User: The target is the putative phosphinothricin acetyltransferase YwnH: MNYEIREMLPQDETKVLEIFKQGIDSGIATFDTELPSSEAWNSSFLNDCRWVLENENNEVVGWCALKPVSKRDCFKGVAEVSIYFDTNYLGKGLGSVLLKKLILDSENHRFWTLQSNIFPENEASIKFHQKNGFRIVGKRDKIGQLHGEWKDLIMMERRSPNIF

The starting nanobody is: QVQLVESGGGLVQAGGSLRLSCAASRYTSISYVAAWFRRAPGKEREFVAAIAWRTGATYYADSVKGRFTISRDHAKNTVSLQMNSLRPEDTAVYYCAILNGAFNMGIDDEDFYWGQGTRVTVSA

The two are predicted to dock like this:
């Protein structure tokens, strides 16, 4: 495999947002309907645990980052995963490499639980998370709206076995 | 179970056009992604184009942008690939594929439902 994982840098933001836009445009990956500004994106995600996947030409083809779940101290170790890949890299077996790095780094930063909220129709994303140790916690009925349509969410999580 | 049937392959001269079609024999959701992949002799399978069924958003490999157009027909439950300005290097077996989910989320080959393929040969 000729792909490498490295820390996300400020200059990666253009490519990160380009890849994120592909997910927005799909209509099945996120509640976001418009591409956020650089500032909005940066303020939404924790500064720690930001990774990119590069191909052999040093082009960014995937990214991941964490969002806080709550400002309450009792939940400070709980974060929500965002992970996205460039469409041109479908079917290349790259998915779990980046998520596994994120999981490891999150434990090093004392995140004891990672969560993902996934539209039920995004079966591929559910399977992807299950392969990587996430379990389905439950379905949240019509919890939000996307383009005026009520959307269910599947809540998934991974509890670290290494943080007590 | 989804079964996919491709049609429209054949032999064509360089500069010509072909239209591939893919029909799903059983359809259960409007929230899937349909894609075309191709495999040339001696090469790995490569992405060609995709369309998000619900939104109509389209995605193309750089090698086919401007020449190929993916489209969907909700009434017929079909996805089509219009291939114009064909070149000998477009010679391949073309596969229809369906993913129940977002296709830019780190998806492996095994997550797709695959058709059997239709052969396209572009003569010089």
């Amino acid at each position: 495999m000729n792909y490498e994982i490295r820390e996300m840098l400020p200059q990666d933001e253009t490519k990160v947002l380009e890849i994120f836009k592909q997910g927005i445009d799909s209509g099945i990956a996120t509640f976001d309907t418009e591409l956020p500004s650089s500032e909005a994106w940066n303020s939404s995600f924790l500064n720690d645990c930001r990774w990119v996947l590069e191909n052999e030409n040093n082009e960014v083809v995937g990214w991941c980052a964490l969002k806080p779940v709550s400002k309450r101290d009792c939940f400070k170790g709980v974060a929500e995963v965002s992970i996205y890949f460039d469409t041109n890299y479908l079917g290349k077996g790259l998915g779990s490499v980046l998520l596994k790095k994120l999981i490891l780094d999150s434990e090093n930063h004392r995140f004891w639980t990672l969560q993902s909220n996934i539209f039920p129709e995004n079966e591929a994303s559910i399977k992807f998370h299950q392969k990587n140790g996430f379990r389905i916690v439950g379905k949240r009925d019509k919890i939000g709206q996307l383009h005026g349509e009520w959307k269910d969410l599947i809540m998934m999580e991974r509890r670290s076995p290494n943080i007590f | 179970q989804v079964q996919l049937v491709e049609s429209g392959g054949g032999l064509v001269q360089a500069g010509g056009s072909l239209r591939l079609s893919c029909a799903a024999s059983r359809y259960t959701s409007i929230s899937y992604v349909a894609a075309w992949f191709r495999r040339a002799p001696g090469k790995e399978r490569e992405f060609v184009a995709a369309i998000a069924w619900r939104t109509g958003a389209t995605y193309y490999a750089d090698s086919v942008k401007g020449r190929f157009t993916i489209s969907r027909d909700h009434a017929k439950n079909t996805v089509s690939l219009q291939m114009n300005s064909l070149r000998p290097e477009d010679t391949a077996v073309y596969y229809c594929a369906i993913l129940n989910g977002a296709f830019n989320m780190g998806i492996d080959d095994e997550d797709f439902y695959w058709g059997q393929g239709t052969r396209v040969t572009v003569s010089a």

How does it sit on the target?

Model: Numbering runs sequentially along each chain, without an antibody scheme. The binder's CDR3 lies across target residues Y84, F85, L90, G91 and N122 to A124, and its acidic residues pair with target K131. CDR2 meets target Q22, D25, S26 and E149, CDR1 touches E121, and the binder's framework residues F37 and F47 rest on target L90. All structures and outcomes here are computed predictions about the interface, not measurements.

User: Binder Y59 packs against target Q22 and T87 and hydrogen-bonds to the backbone of Q22 and S26. Does Y59Q show enhanced predicted affinity over the parent, meaning the best design so far?

Model: No, comparable. Q59 keeps only the packing against Q22, while binder N104 gains packing against target F85. The tyrosine's hydrogen bonds seem dispensable here. The parent stays.

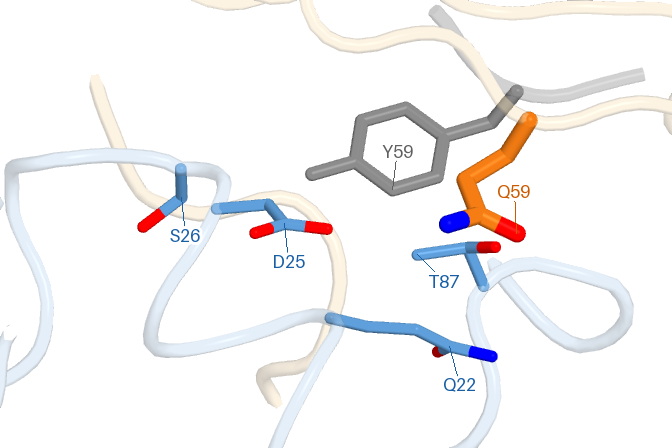
Y59Q beside target Q22, S26 and T87, with the old side chain gray, the new one orange and target residues blue. These views use one predicted model apiece and draw its polar contacts as dashes; a bond that most other predictions lack is treated as absent in the text.

User: Binder T55 bonds to the backbone of target D25, N104 touches Q22 and pairs backbones with F85, and D109 touches G91. How would you classify the predicted effect of T55Q, N104S and D109H together on binding?

Model: Greatly decreased. The candidate has no reliable modelled placement, so neither the contacts nor any single substitution can be blamed. The parent stays.

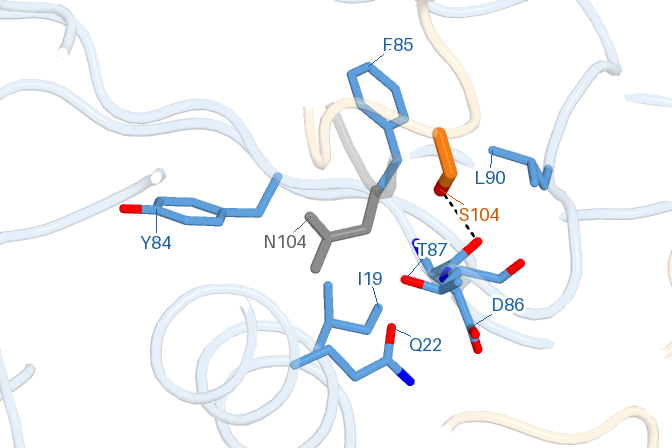
N104S among target Q22, Y84, F85 and T87.

User: In which direction is D109E alone, at that contact with target G91, predicted to shift affinity?

Model: Upward, and by a lot. E109 still rests on G91 and adds a backbone-to-backbone hydrogen bond with it. Binder S31, D62 and A102 gain contacts with target I28, N88 and A29 respectively, although I107 loses its packing on L90 and A124. The longer side chain, with the same charge, may let the loop settle more favorably. This candidate becomes the parent.

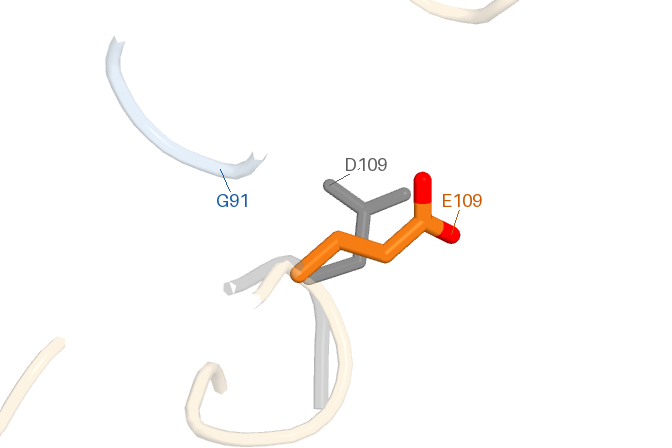
D109E next to target G91.

User: Binder N100 lies against target E123 and bonds backbone to backbone with E123 and A124. What is the expected affinity change for N100V?

Model: None to speak of. V100 keeps all those contacts, with small packing shifts elsewhere, probably because main-chain bonds do not require asparagine. The parent is unchanged.

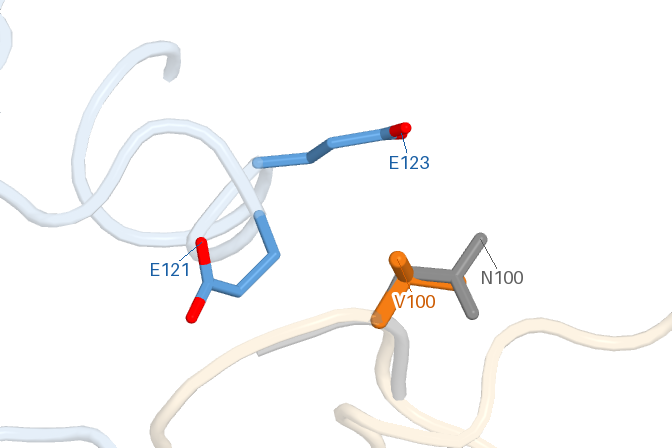
N100V near target E121 and E123.

User: Binder Y59 still reaches target Q22, S26 and T87. Is the Y59S candidate predicted to be a poorer binder than the parent?

Model: Yes, much poorer. S59 touches and hydrogen-bonds to T87 but loses Q22 and S26, and binder A102 and M105 come away from target A29 and F128. Since glutamine is tolerated in the starting design, reaching Q22 may matter more than having a ring. Y59 stays.

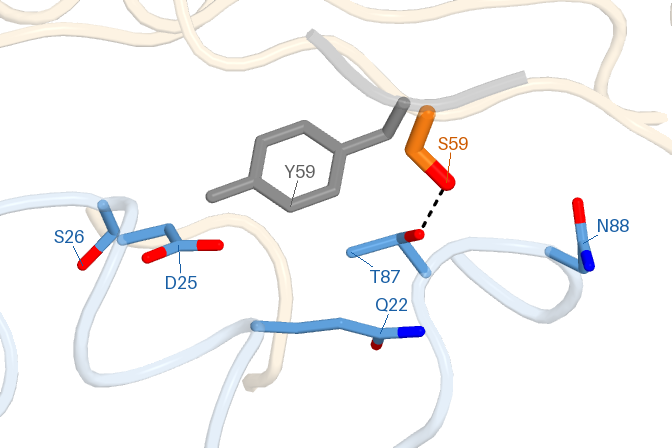
Y59S with target Q22, S26, T87 and N88.

User: Binder I107 bonds through its backbone to target G91, K92 and G93. Does I107V undermine the parent's predicted binding?

Model: No, it builds on it. V107 keeps those bonds. Binder N100 adds a hydrogen bond to target E123 and F103 meets Q22, while G106 loses its bond to L94. A smaller, still branched and nonpolar side chain may ease the loop's fit. The new parent carries I107V and D109E.

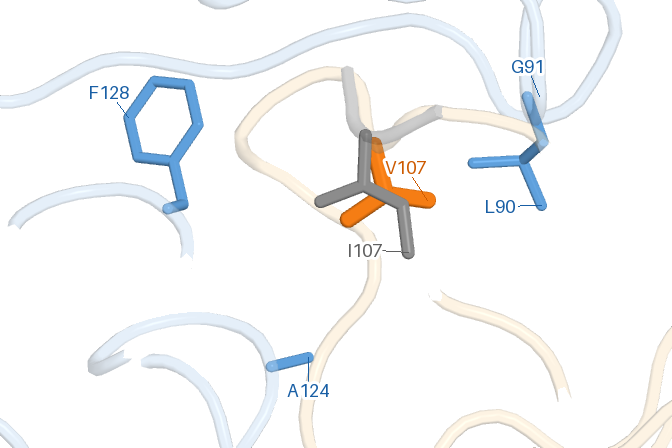
I107V among target L90, G91, A124 and F128.

User: Binder N104 now touches target A29 and Y84 and bonds to the backbone of I83 and F85. V107 and E109 bond to the target's G91 to G93 stretch. Does combining N104E, V107S and E109S enhance predicted affinity?

Model: No, it is diminished. The backbone pairings survive, but E104 trades the I83 bond for one to target N122, and binder F37 and A102 lose their packing on L90 and A29. A charge at 104 or less nonpolar surface at 107 could be costly, though the three effects cannot be separated. The parent stays.

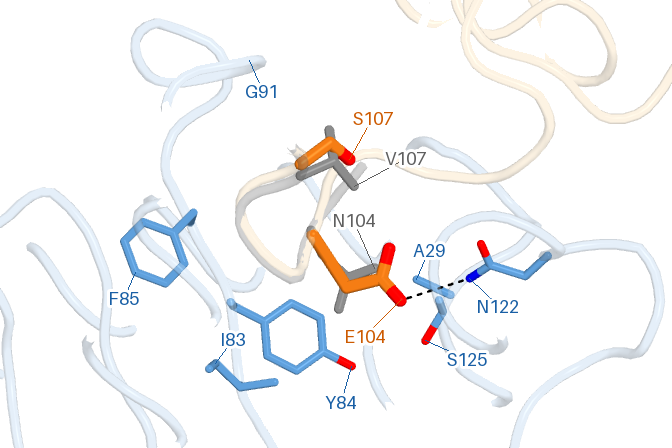
N104E and V107S with target I83, Y84, F85, G91 and N122.

User: Binder N100 holds target E123 and A124, A102 sits against I28 and A29 and bonds to N122, and D108 touches G93. Is modelled binding increased, decreased or unchanged with N100G, A102V and D108N?

Model: Sharply decreased, with no dependable pose from which to read contacts. A floppier loop from glycine or crowding from valine is plausible but unproven. None is carried forward.

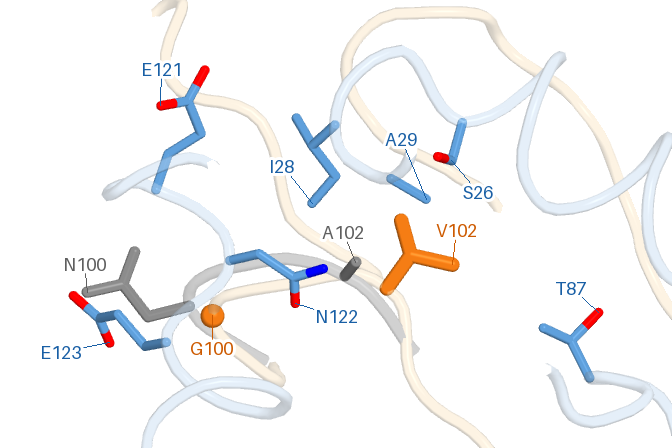
N100G and A102V near target I28, A29, N122 and E123.

User: Binder S31 touches target E121, and R54 forms a salt bridge with E149 close to the like-charged K151. Predict which way affinity shifts with S31A and R54L, plus A102V at the I28 and A29 contact.

Model: Downward; it likely drops steeply. A31 adds contact with I28, but L54 loses the salt bridge and only grazes target G27 and I28. V102 loses A29, binder F103 leaves target Q22, and N104 leaves I83 and Y84. Both the missing charge pair and a disturbed CDR3 could contribute. The parent stays.

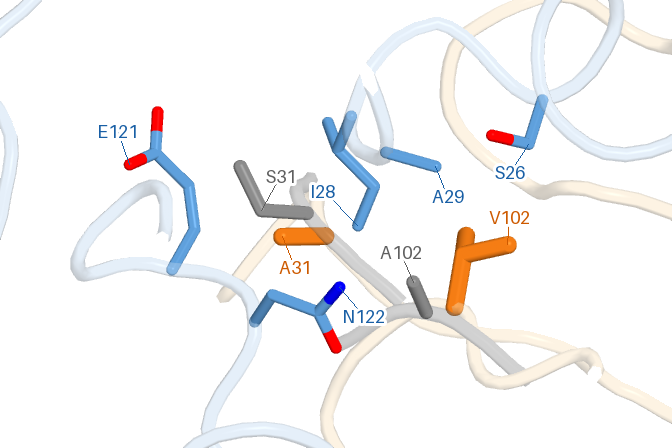
A102V and S31A with target I28, A29, E121 and N122.

User: Binder M105 rests against target S125 and F128. What affinity change is expected for M105I?

Model: Essentially none. I105 touches the same residues, suggesting that another nonpolar side chain of similar size serves equally well on this helix. The parent keeps M105.

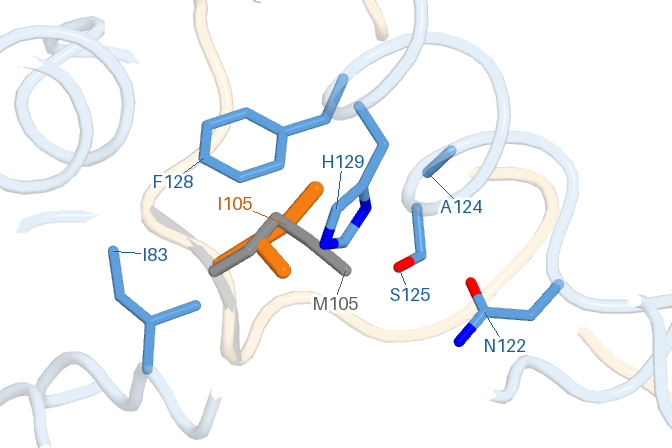
M105I beside target I83, S125, F128 and H129.

User: Binder S31, D108 and F112 touch target E121, G93 and L90 respectively. Is a candidate with S31Y, D108G and F112Y expected to be a poorer binder?

Model: No, it is predicted to be a better one. Y31 covers target I28 and E121 and hydrogen-bonds to E149, while G108 and Y112 only brush the target. Binder M105 gains target I83 and H129, G106 regains its bond to L94, and V107 loses its bond to K92. The reach of Y31's ring and hydroxyl offers a plausible reason, but the gain belongs to the set. All three enter the parent.

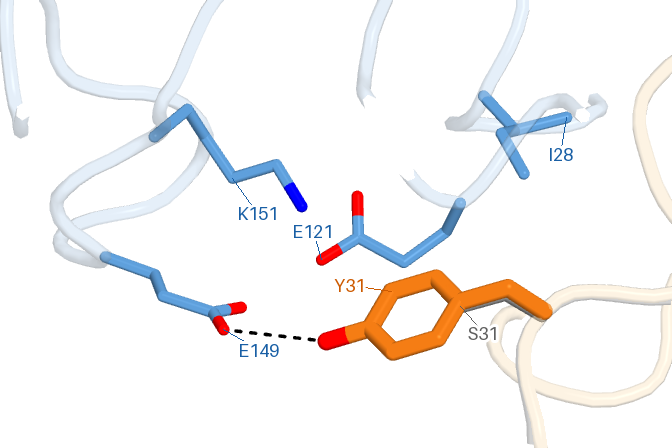
S31Y among target I28, E121, E149 and K151.

User: Binder G101 skims target I28 and E121 to A124, M105 nestles among I83, S125, F128 and H129, and V107 touches F128 and bonds to G93. Do G101Y, M105H and V107R undermine the parent's predicted binding?

Model: Yes, severely. No trustworthy placement emerges, so contacts cannot explain it. Added bulk and polarity may be too much for this closely fitted loop. The parent stays.

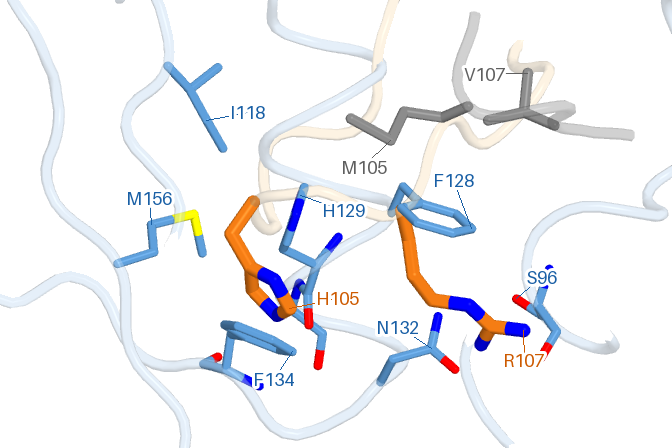
M105H and V107R laid onto the parent's pose, near target F128, H129 and N132.

User: Binder Y31 contacts target I28, E121 and E149. Does Y31R show enhanced computed affinity over the parent?

Model: No, diminished. Despite the nearby glutamates, R31 finds no stable contact, although binder Y32 picks up E121. This suggests that a rigid ring with a hydroxyl suits the patch better than a flexible positive side chain. Y31 stays.

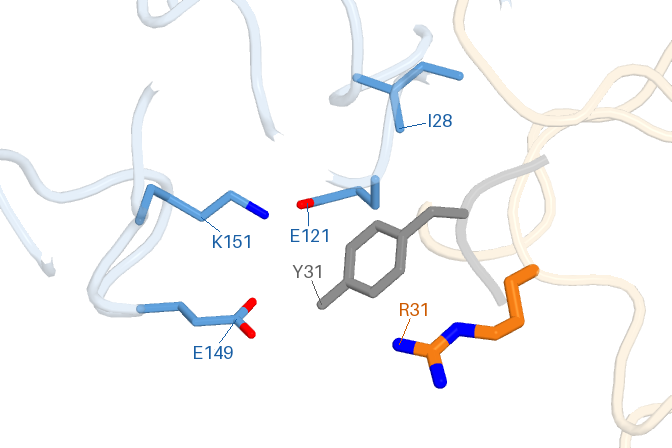
Y31R near target I28, E121, E149 and K151.

User: Binder M105 lies among target I83, S125, F128 and H129. Classify the predicted effect of M105F on binding.

Model: Unchanged. F105 keeps the same partners, and binder N104 gains contact with target A29. As with isoleucine, nonpolar character seems to count for more than exact shape. The parent keeps methionine.

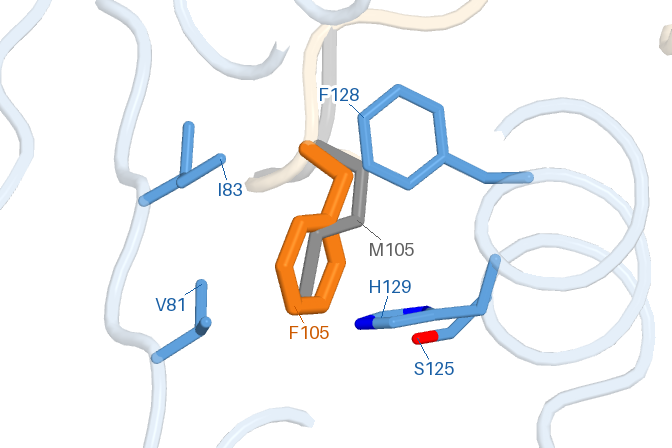
M105F with target V81, I83, S125, F128 and H129.

User: Binder A102 sits against target I28 and A29, with its backbone bonded to N122. Predict the direction in which A102V alone shifts affinity.

Model: Downward; it likely falls a long way. V102 keeps those contacts and even adds packing on N122. However, binder T55 and F103 lose their packing on target S26 and Q22, and N104 loses its bond to I83 while gaining one to F85. The branched side chain probably wedges the loop out of position, which may also contribute in the earlier candidates containing A102V. Alanine stays.

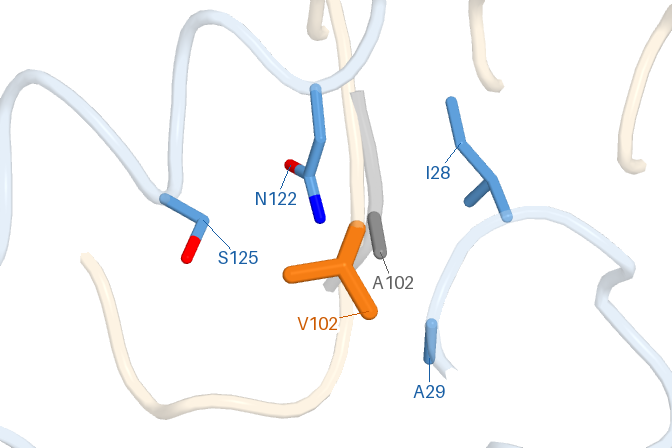
A102V among target I28, A29, N122 and S125.

User: Which design is best overall?

Model: The one carrying S31Y, I107V, D108G, D109E and F112Y. It is predicted to bind far better than the start, and its interface is modelled with confidence: QVQLVESGGGLVQAGGSLRLSCAASRYTSIYYVAAWFRRAPGKEREFVAAIAWRTGATYYADSVKGRFTISRDHAKNTVSLQMNSLRPEDTAVYYCAILNGAFNMGVGEEDYYWGQGTRVTVSA

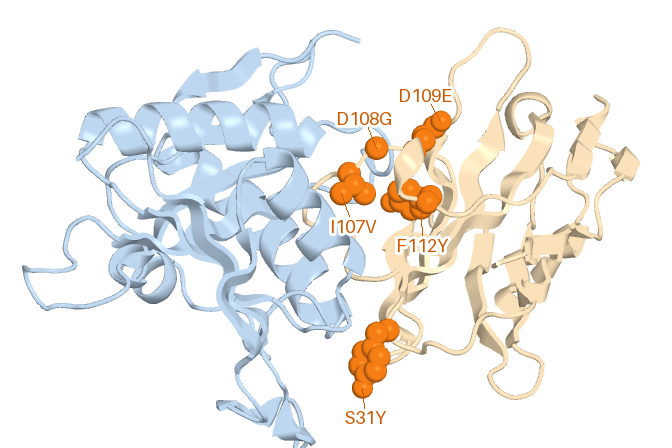
The whole final complex, with the target pale blue, the binder pale orange and side chains that differ from the start as orange spheres.

User: What does this target want from a binder?

Model: The predictions favor a closely fitted CDR3 whose backbone bonds to target F85, the G91 to G95 stretch and N122 to A124. On the binder, they favor a small alanine at 102, valine over isoleucine at 107, and glutamate over aspartate at 109. Position 105 accepts methionine, isoleucine or phenylalanine against target F128, and 100 tolerates valine. N104 bonds to the backbone of target I83, though its own contribution is not isolated.

Around that loop, they favor tyrosine at 31 and a side chain at 59 long enough to reach target Q22. The best model also keeps binder F37, F47 and F103 on target L90, and salt bridges from R54 and D111 to target E149 and K131.

They disfavor valine at 102, serine at 59 and arginine at 31. With less certainty, because those substitutions come in groups, they also argue against replacing R54 or N104 and against adding bulk or polarity across 101, 105 and 107.